An antibody Fv against a viral TFIIE alpha finger domain

A cysteine on an exposed loop is the most distinctive residue of this site, which also presents neighbouring strands rich in tyrosine and arginine. The target is the finger domain of transcription initiation factor IIE alpha from an unclassified Caudoviricetes virus. All structures here are computer models, and all effects on binding are predicted from them rather than measured.

Target sequence: MAIKIIKPGKTPDTMKRFECACCGCVFEGEREDYRIIYDTATVFAVAMRCPTCGARCYRYETKTRR

Starting Fv: VH: QVQLQESGPGLVKPSETLSLTCTVSGGSTLLLLLHLGWIRQPPGKGLEWIGSILVFGNTEYNPSLKSRVTISVDTSKNQFSLKMNSMTAADTAVYYCARKGLTLTEGGYYTIRNDFDYWGQGTLVTVSS VL: QSALTQPPSVSGAPGQRVAISCTGSSADIGGLHRVHWYQQLPRTAPKLLIYGNNKRPSGVPDRFSGSQSGTSASLVITGLQPEDEADYFCQSAGGDFNELVFGTGTKVTVL

Predicted structure:
Amino acid sequence: MAIKIIKPGKTPDTMKRFECACCGCVFEGEREDYRIIYDTATVFAVAMRCPTCGARCYRYETKTRR
Amino acid sequence: QVQLQESGPGLVKPSETLSLTCTVSGGSTLLLLLHLGWIRQPPGKGLEWIGSILVFGNTEYNPSLKSRVTISVDTSKNQFSLKMNSMTAADTAVYYCARKGLTLTEGGYYTIRNDFDYWGQGTLVTVSS
Amino acid sequence: QSALTQPPSVSGAPGQRVAISCTGSSADIGGLHRVHWYQQLPRTAPKLLIYGNNKRPSGVPDRFSGSQSGTSASLVITGLQPEDEADYFCQSAGGDFNELVFGTGTKVTVL
């Protein structure tokens, strides 16, 4: 019995933009490119190495809760 | 407004371990966004970066000091700590804690900068017998 | 210890222009990274004056400006005021891109 998709689901957008604090490079990474530092109830933080200079770049998102 | 206050002994004997604490107060709960550095300045001399820490233990150290420095955070006390082993007279300095700048982007996320946009008052540590 | 090189001192009369250079060593720098500048008044903590080469934090007068080219950066003070007499430090990344390094410091004297 084959699985039939009736309505396709949505894939979360995992692309993240970074700006290198060392050299100013602006770049984007997908989930496989960046590392999650922490994912709490209030803060999501990721890091990735700059493709230009190799410095570790951080990106923080605050979470809104109901 | 976030406030930073260094505390610890003003006098340390040679070969002993320095322990300093930076207490974070004020502000609305963004401790998890805080990226803190320790910087020192010998009297009459320049500034030396010791190391930096992000909450939950990502640390970077000055390579010349790395073998004897540990930086840590205690989130339950809003405190960052510096531990430096094997102190000598050359380690006599004012020790500062400072936070890295934080930019809220148009996309609604924050980036950490490499400048230090707010500094504690500093605490003098003298290494003497 | 790696450090960025600055002149030990510069001076100018009130109203004049002074410039402070900040250079990386050729052994440690394939290019100077984003440069930040600090003012340190006597017996006080350093204060951020310029970040990201040329950006002024809120409250810093526009007579302070920064620039970067190649392995060198410059802080310029125009319309020099007596209260600008202080030590000035640059800061950037070192040879290890995650290492942060300060300049040797420049004393500005207002004549």
């Amino acid at each position: 019995m084959a699985i039939k998709i009736i309505k396709p689901g949505k894939t979360p957008d995992t692309m993240k933009r970074f700006e290198c604090a060392c050299c100013g490079c602006v770049f984007e990474g997908e989930r496989e490119d960046y590392r999650i530092i922490y994912d709490t109830a209030t803060v999501f933080a990721v890091a990735m190495r700059c493709p230009t200079c190799g410095a570790r770049c951080y990106r923080y998102e605050t979470k809104t809760r109901r | 407004q976030v406030q930073l206050q260094e505390s610890g002994p003003g006098l340390v004997k040679p070969s002993e371990t320095l322990s300093l604490t930076c207490t974070v107060s004020g502000g609305s709960t963004l401790l998890l966004l805080l990226h803190l550095g320790w910087i020192r300045q010998p009297p009459g001399k320049g500034l030396e970066w010791i190391g930096s820490i992000l909450v939950f233990g990502n640390t970077e150290y000055n390579p010349s000091l790395k073998s004897r420095v540990t930086i840590s955070v205690d989130t339950s006390k809003n405190q960052f700590s510096l531990k430096m082993n094997s102190m000598t007279a050359a380690d006599t300095a004012v020790y500062y804690c400072a936070r890295k700048g934080l930019t809220l982007t148009e996309g609604g996320y924050y980036t950490i900068r490499n400048d230090f946009d707010y500094w504690g008052q500093g605490t003098l540590v003298t290494v003497s017998s | 210890q790696s450090a960025l090189t600055q002149p030990p001192s510069v001076s100018g009369a009130p109203g004049q222009r002074v410039a402070i250079s900040c250079t990386g060593s050729s052994a440690d720098i394939g290019g100077l990274h984003r440069v930040h500048w600090y003012q340190q008044l006597p017996r006080t903590a350093p204060k951020l004056l310029i970040y990201g080469n040329n950006k002024r934090p809120s409250g810093v007068p526009d007579r302070f400006s920064g620039s970067q080219s190649g392995t060198s950066a410059s802080l310029v003070i125009t319309g020099l005021q007596p209260e600008d007499e202080a030590d000035y430090f640059c800061q950037s990344a070192g040879g290890d891109f995650n290492e942060l390094v300060f300049g040797t410091g420049t004393k500005v004297t207002v004549l």

HC and LC denote the antibody's heavy and light chains, each numbered sequentially. Initially, LC loops meet that cysteine, target C22, while HC loops cover target Y38, Y58 and Y60. Each trial is compared with the baseline, the best design so far.

Trial 1 combines HC L54F and F56H in CDR-H2. The leucine rests on target Y58 and Y60, and the phenylalanine on target Y38. It would seem that these edits leave predicted affinity lower. The variant has no reliable placement, so one can only infer that a bulkier group beside a more polar ring suits these tyrosines poorly.

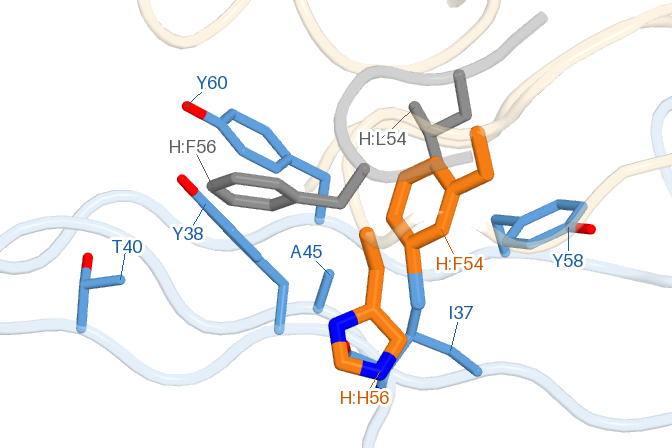
HC L54F and F56H near target Y38, Y58 and Y60, with old side chains gray, new ones orange and target residues blue. Each close-up shows one of several predicted models, with close polar atoms joined by dashes; the text goes by what most predictions agree on, which may be fewer bonds.

Trial 2 makes HC R113V and N114F in CDR-H3, where the arginine grazes target A21 and the asparagine grazes target A21 and C22. Predicted affinity after these edits is reduced. The model cannot settle on a binding mode, and the slight original contacts do not explain the loss.

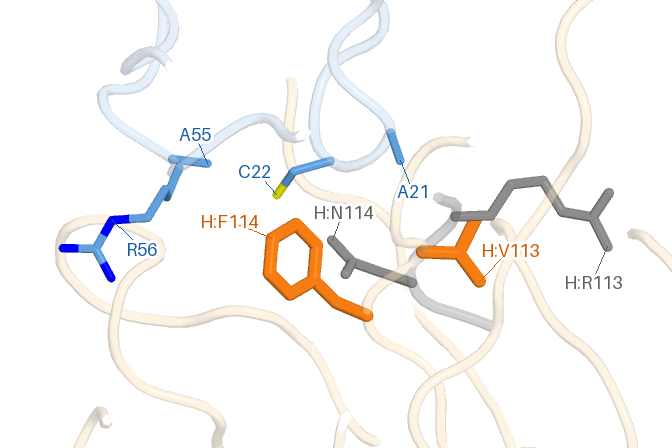
HC R113V and N114F beside target A21, C22, A55 and R56.

Trial 3 introduces HC Y109L and Y110L, also in CDR-H3. The first tyrosine lies against target R17 and R59, while the second touches target T62 and forms a backbone hydrogen bond with target Y60. With both leucines present, the predicted verdict for binding is severe impairment. No dependable complex emerges. Aromatic rings can stack against arginine, an interaction that leucine at HC 109 would forfeit.

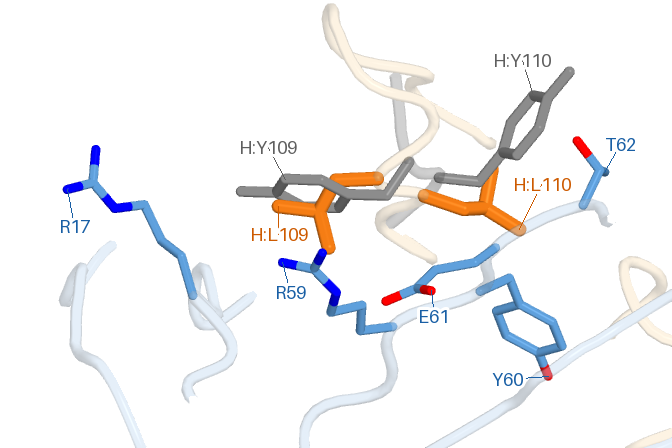
HC Y109L and Y110L laid onto the baseline pose, near target R17, R59, Y60 and T62.

Trial 4 pairs HC L33R, in CDR-H1, with HC F56K. The original residues lean on target Y60 and Y38, respectively. The pair likely disfavors complex formation. Its geometry is uncertain, but added positive charge may be unwelcome on a face already rich in arginine.

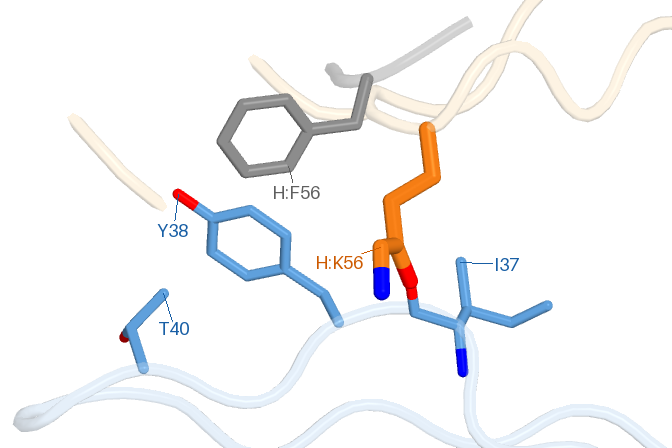
HC F56K near target I37, Y38 and T40.

Trial 5 joins HC L32I to HC Y109L. HC L32 contacts target Y38 and V43, its backbone hydrogen bonding to the former, and HC Y109 meets target R17 and R59. These edits appear to leave predicted affinity far lower, again without a trustworthy structure. Since the other edit is conservative and HC Y109L also features in trial 3, suspicion falls on the missing tyrosine.

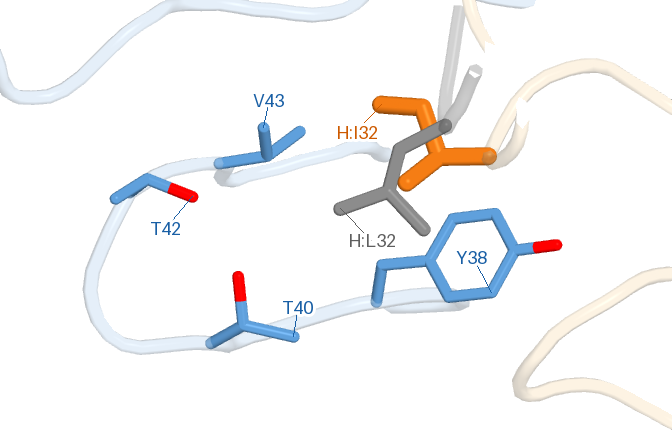
HC L32I near target Y38, T42 and V43.

Trial 6 tests HC R113W with LC R34K. The HC arginine only brushes target A21, while the LC arginine, in CDR-L1, bonds backbone to backbone with target C22. Computed affinity afterwards is greatly reduced. The variant cannot be positioned with confidence. Lysine keeps the charge and could keep the backbone bond, so tryptophan's bulk may be responsible, though neither edit is tested alone.

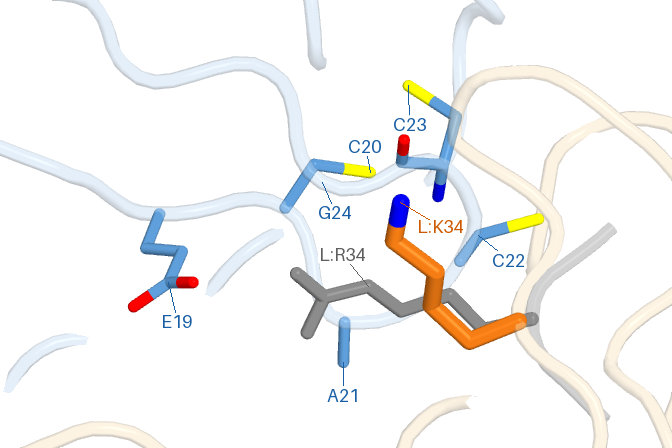
LC R34K laid onto the baseline pose, beside target A21, C22, C23 and G24.

Trial 7 combines HC L32T, at the contact with target Y38 and V43, and HC Y110L, at the contact with target Y60 and T62. If these edits are introduced, binding is expected to be impaired. The arrangement of the complex is unresolved, although threonine would offer less nonpolar surface. The loss is smaller than in trial 3, which again points to HC Y109L in that pair.

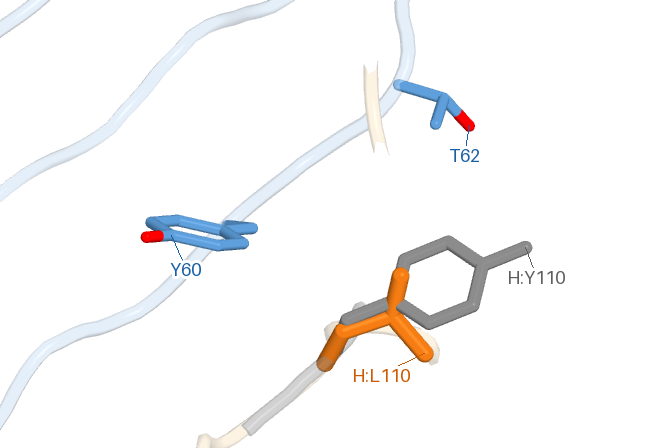
HC Y110L beside target Y60 and T62.

Trial 8 places acids at the same positions, with HC L32D and Y110E replacing the residues against target Y38 and V43 and target Y60 and T62. This combination likely works against complex formation. No convincing pose results. Carboxylates are costly to strip of water, and these uncharged neighbours probably offer little compensation.

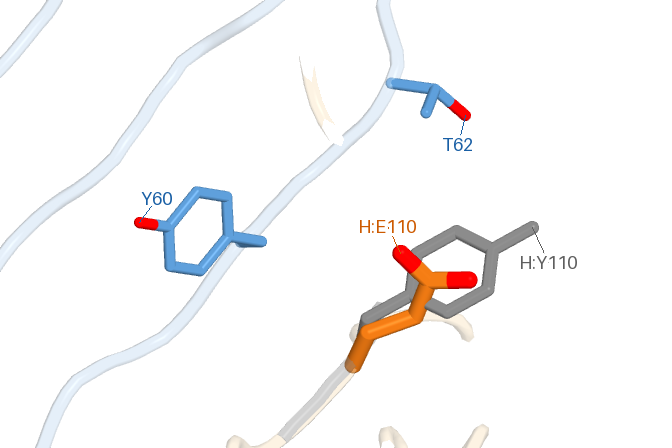
HC Y110E beside target Y60 and T62.

Trial 9 makes LC H33G and R34Y. The histidine sits against target C22, and the arginine shares a backbone hydrogen bond with it. It would seem that the edits leave predicted affinity higher, and both enter the baseline. LC G33 only skims target C22 and C23, but LC Y34 retains the backbone bond and adds packing on target A21 and G24. Such small residues plausibly let a flat ring lie close to the loop, although the glycine may also contribute.

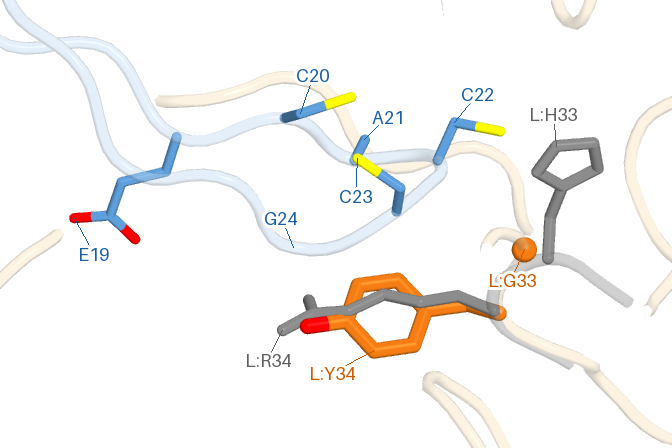
LC H33G and R34Y along the target loop from E19 to G24.

Trial 10 pairs HC R113M with LC F97V in CDR-L3. The arginine is in marginal contact with target A21, and the phenylalanine covers target C53 and A55. Modelled affinity after the edits is reduced. Methionine remains just as marginal, and valine reaches only target A55, suggesting that it is too short. Elsewhere, HC L33 and L102 gain packing, while HC L32 and L54 lose some and HC N58 loses its hydrogen bond to target Y58.

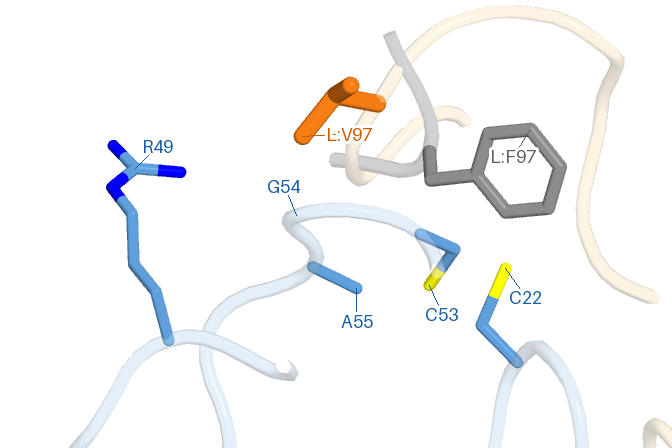
LC F97V near target C22, C53, G54 and A55.

Trial 11 introduces HC Y110M and LC L32Q. In this baseline, the old residues make backbone hydrogen bonds with target Y60 and C23, respectively. The predicted verdict for binding is essentially no change, and the baseline stands. Methionine preserves its bond and packs on target Y60, whereas glutamine has no lasting contact. A ring therefore seems dispensable at HC 110, though a gain and a loss could be cancelling.

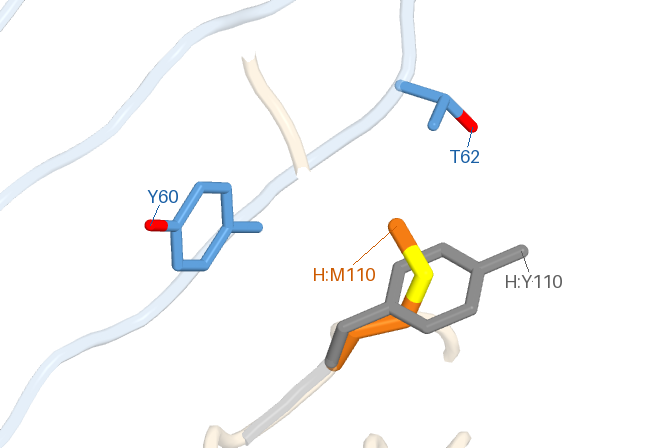
HC Y110M beside target Y60 and T62.

Trial 12 makes HC L31I and N58E. The leucine has no persistent contact, while the asparagine, in CDR-H2, hydrogen bonds to target R35 and Y58 and touches target R56. The pair likely favors complex formation, and both edits are carried forward. HC I31 also stays clear of the target, but HC E58 forms salt bridges with target R35 and R56 and rests on target Y58. Charge pairing is the probable source of the gain, since this acid, unlike those of trial 8, has basic partners.

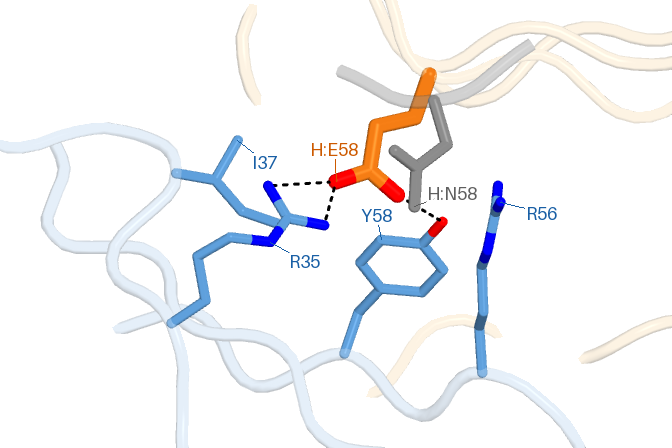
HC N58E among target R35, I37, R56 and Y58.

Trial 13 combines HC L33V with LC Y34S. The leucine touches target Y60, and the tyrosine covers target A21 and G24 while bonding to the backbone of target C22. These edits would seem to lower predicted affinity. Valine loses steady contact. Serine keeps the backbone bond and adds another hydrogen bond to target C22, but gives up the ring's packing. The extra bond apparently cannot offset shortening both side chains.

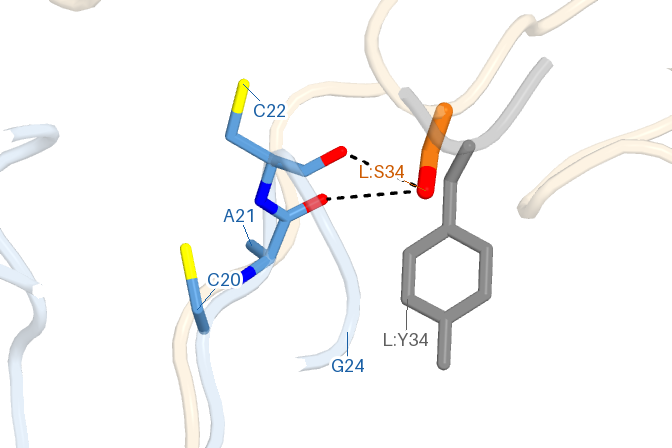
LC Y34S beside target A21, C22 and G24.

Trial 14 tests HC Y109I and LC Y34H. The HC tyrosine lies on target R17 and R59 and now hydrogen bonds to target E19, while the LC tyrosine spans target A21 and G24. Computed affinity after these edits is sharply reduced. Isoleucine retains only target R59. Histidine keeps the backbone bond to target C22, but its packing shifts to target C22 and C23. New hydrogen bonds from the backbone of HC G108 to target T62 apparently cannot compensate for the lost tyrosines.

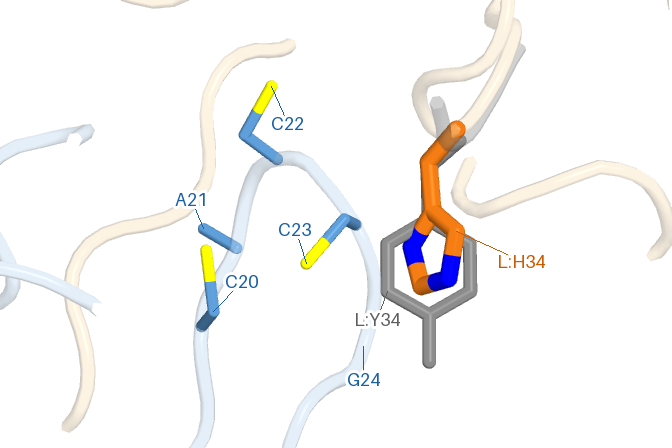
LC Y34H beside target A21, C22, C23 and G24.

Trial 15 pairs HC Y109T with LC F97I. The tyrosine engages target R17, E19 and R59, and the phenylalanine lies over target C53, G54 and A55. If both are replaced, the expected verdict is severe impairment of binding. Threonine holds only target R59 and isoleucine only target A55, while LC N98 loses its hydrogen bond to the backbone of target R56. Neither short, branched side chain seems able to cover what a ring does.

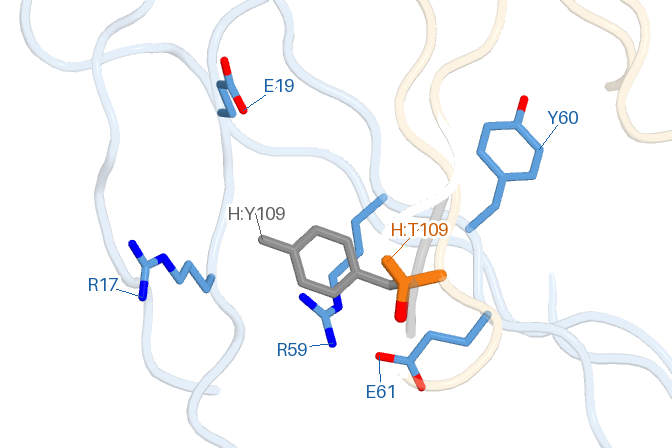
HC Y109T near target R17, E19 and R59.

Trial 16 introduces HC T111I and N114W. The threonine lightly touches target E19 and Y58, and the asparagine target A21 and C22. Together the edits likely favor complex formation, and both join the baseline. Isoleucine packs on target E19, tryptophan covers target A21, C22 and A55, and HC H35 gains packing and a hydrogen bond with target Y60. Fuller packing seems to outweigh the lost polar links from HC E58 and LC N98 to target R56, and from HC Y109 to target E19. Size alone is no guarantee, since phenylalanine at HC 114 fares worse in trial 2, albeit with a different partner edit and baseline.

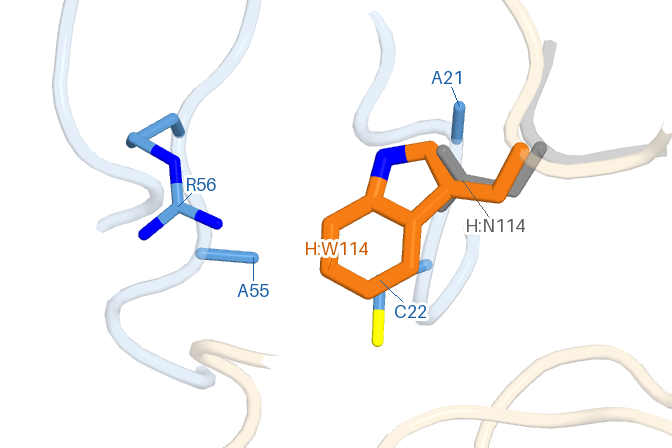
HC N114W near target A21, C22, A55 and R56.

Trial 17 makes HC I111T and LC F97T. The isoleucine rests on target E19, and the phenylalanine on target C22, C53 and A55. It appears that these edits leave predicted affinity lower, so neither is kept. HC T111 merely grazes target E19 and Y58, LC T97 has no stable contact, and HC E58 no longer packs on target Y58. Hydrogen bonds gained from LC D96 to target R49 and LC N98 to target R56 probably cannot replace the lost packing.

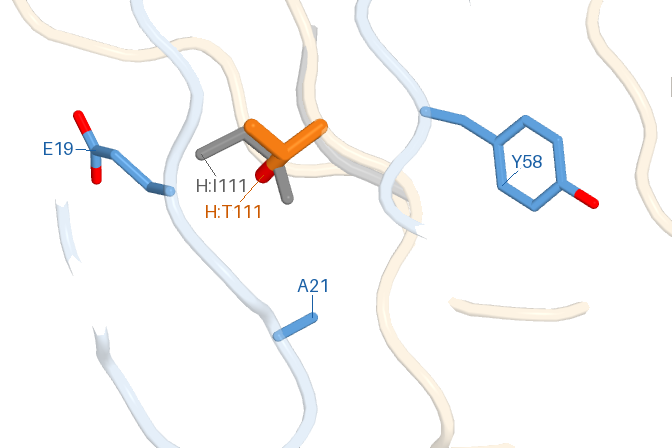
HC I111T near target E19, A21 and Y58.

The best design overall is that of trial 16, carrying HC L31I, N58E, T111I and N114W with LC H33G and R34Y. Its interface is modelled with confidence, and it is predicted to bind far better than the starting Fv.

Final Fv: VH: QVQLQESGPGLVKPSETLSLTCTVSGGSTLILLLHLGWIRQPPGKGLEWIGSILVFGETEYNPSLKSRVTISVDTSKNQFSLKMNSMTAADTAVYYCARKGLTLTEGGYYIIRWDFDYWGQGTLVTVSS VL: QSALTQPPSVSGAPGQRVAISCTGSSADIGGLGYVHWYQQLPRTAPKLLIYGNNKRPSGVPDRFSGSQSGTSASLVITGLQPEDEADYFCQSAGGDFNELVFGTGTKVTVL

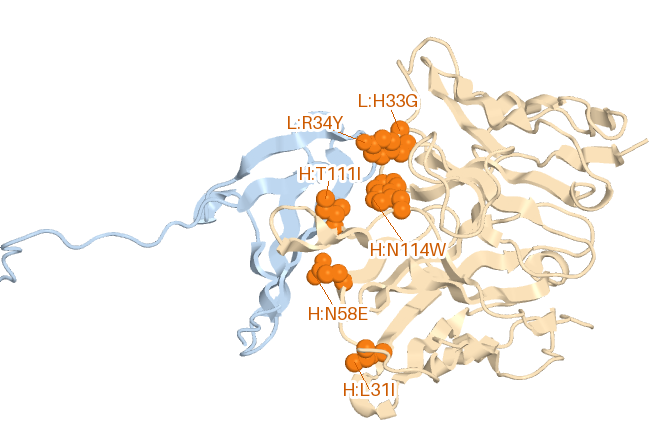
The final complex, with the target pale blue, the binder pale orange and side chains that differ from the start as orange spheres.

Because every trial couples edits, preferences at single positions remain inferences. The predictions most clearly favor tyrosine at HC 109, against target R17 and R59, since every variant lacking it fares far worse. Around target C22 they favor broad aromatic side chains: tyrosine at LC 34 with its backbone bond, tryptophan at HC 114, and phenylalanine at LC 97 reaching target C53 and A55. Isoleucine at HC 111 adds packing on target E19.

The patch formed by target Y38, V43, Y58 and Y60 appears to want nonpolar cover from HC L32, L33, L54, F56 and I112, with the acids HC E58 and E60 facing target R35 and R56. HC 110 keeps a backbone bond to target Y60 with either tyrosine or methionine. The predictions argue against placing charges on the nonpolar contacts and against shrinking the rings at HC 109, LC 34 and LC 97, and they give no support to replacing HC R113, despite its slight contact.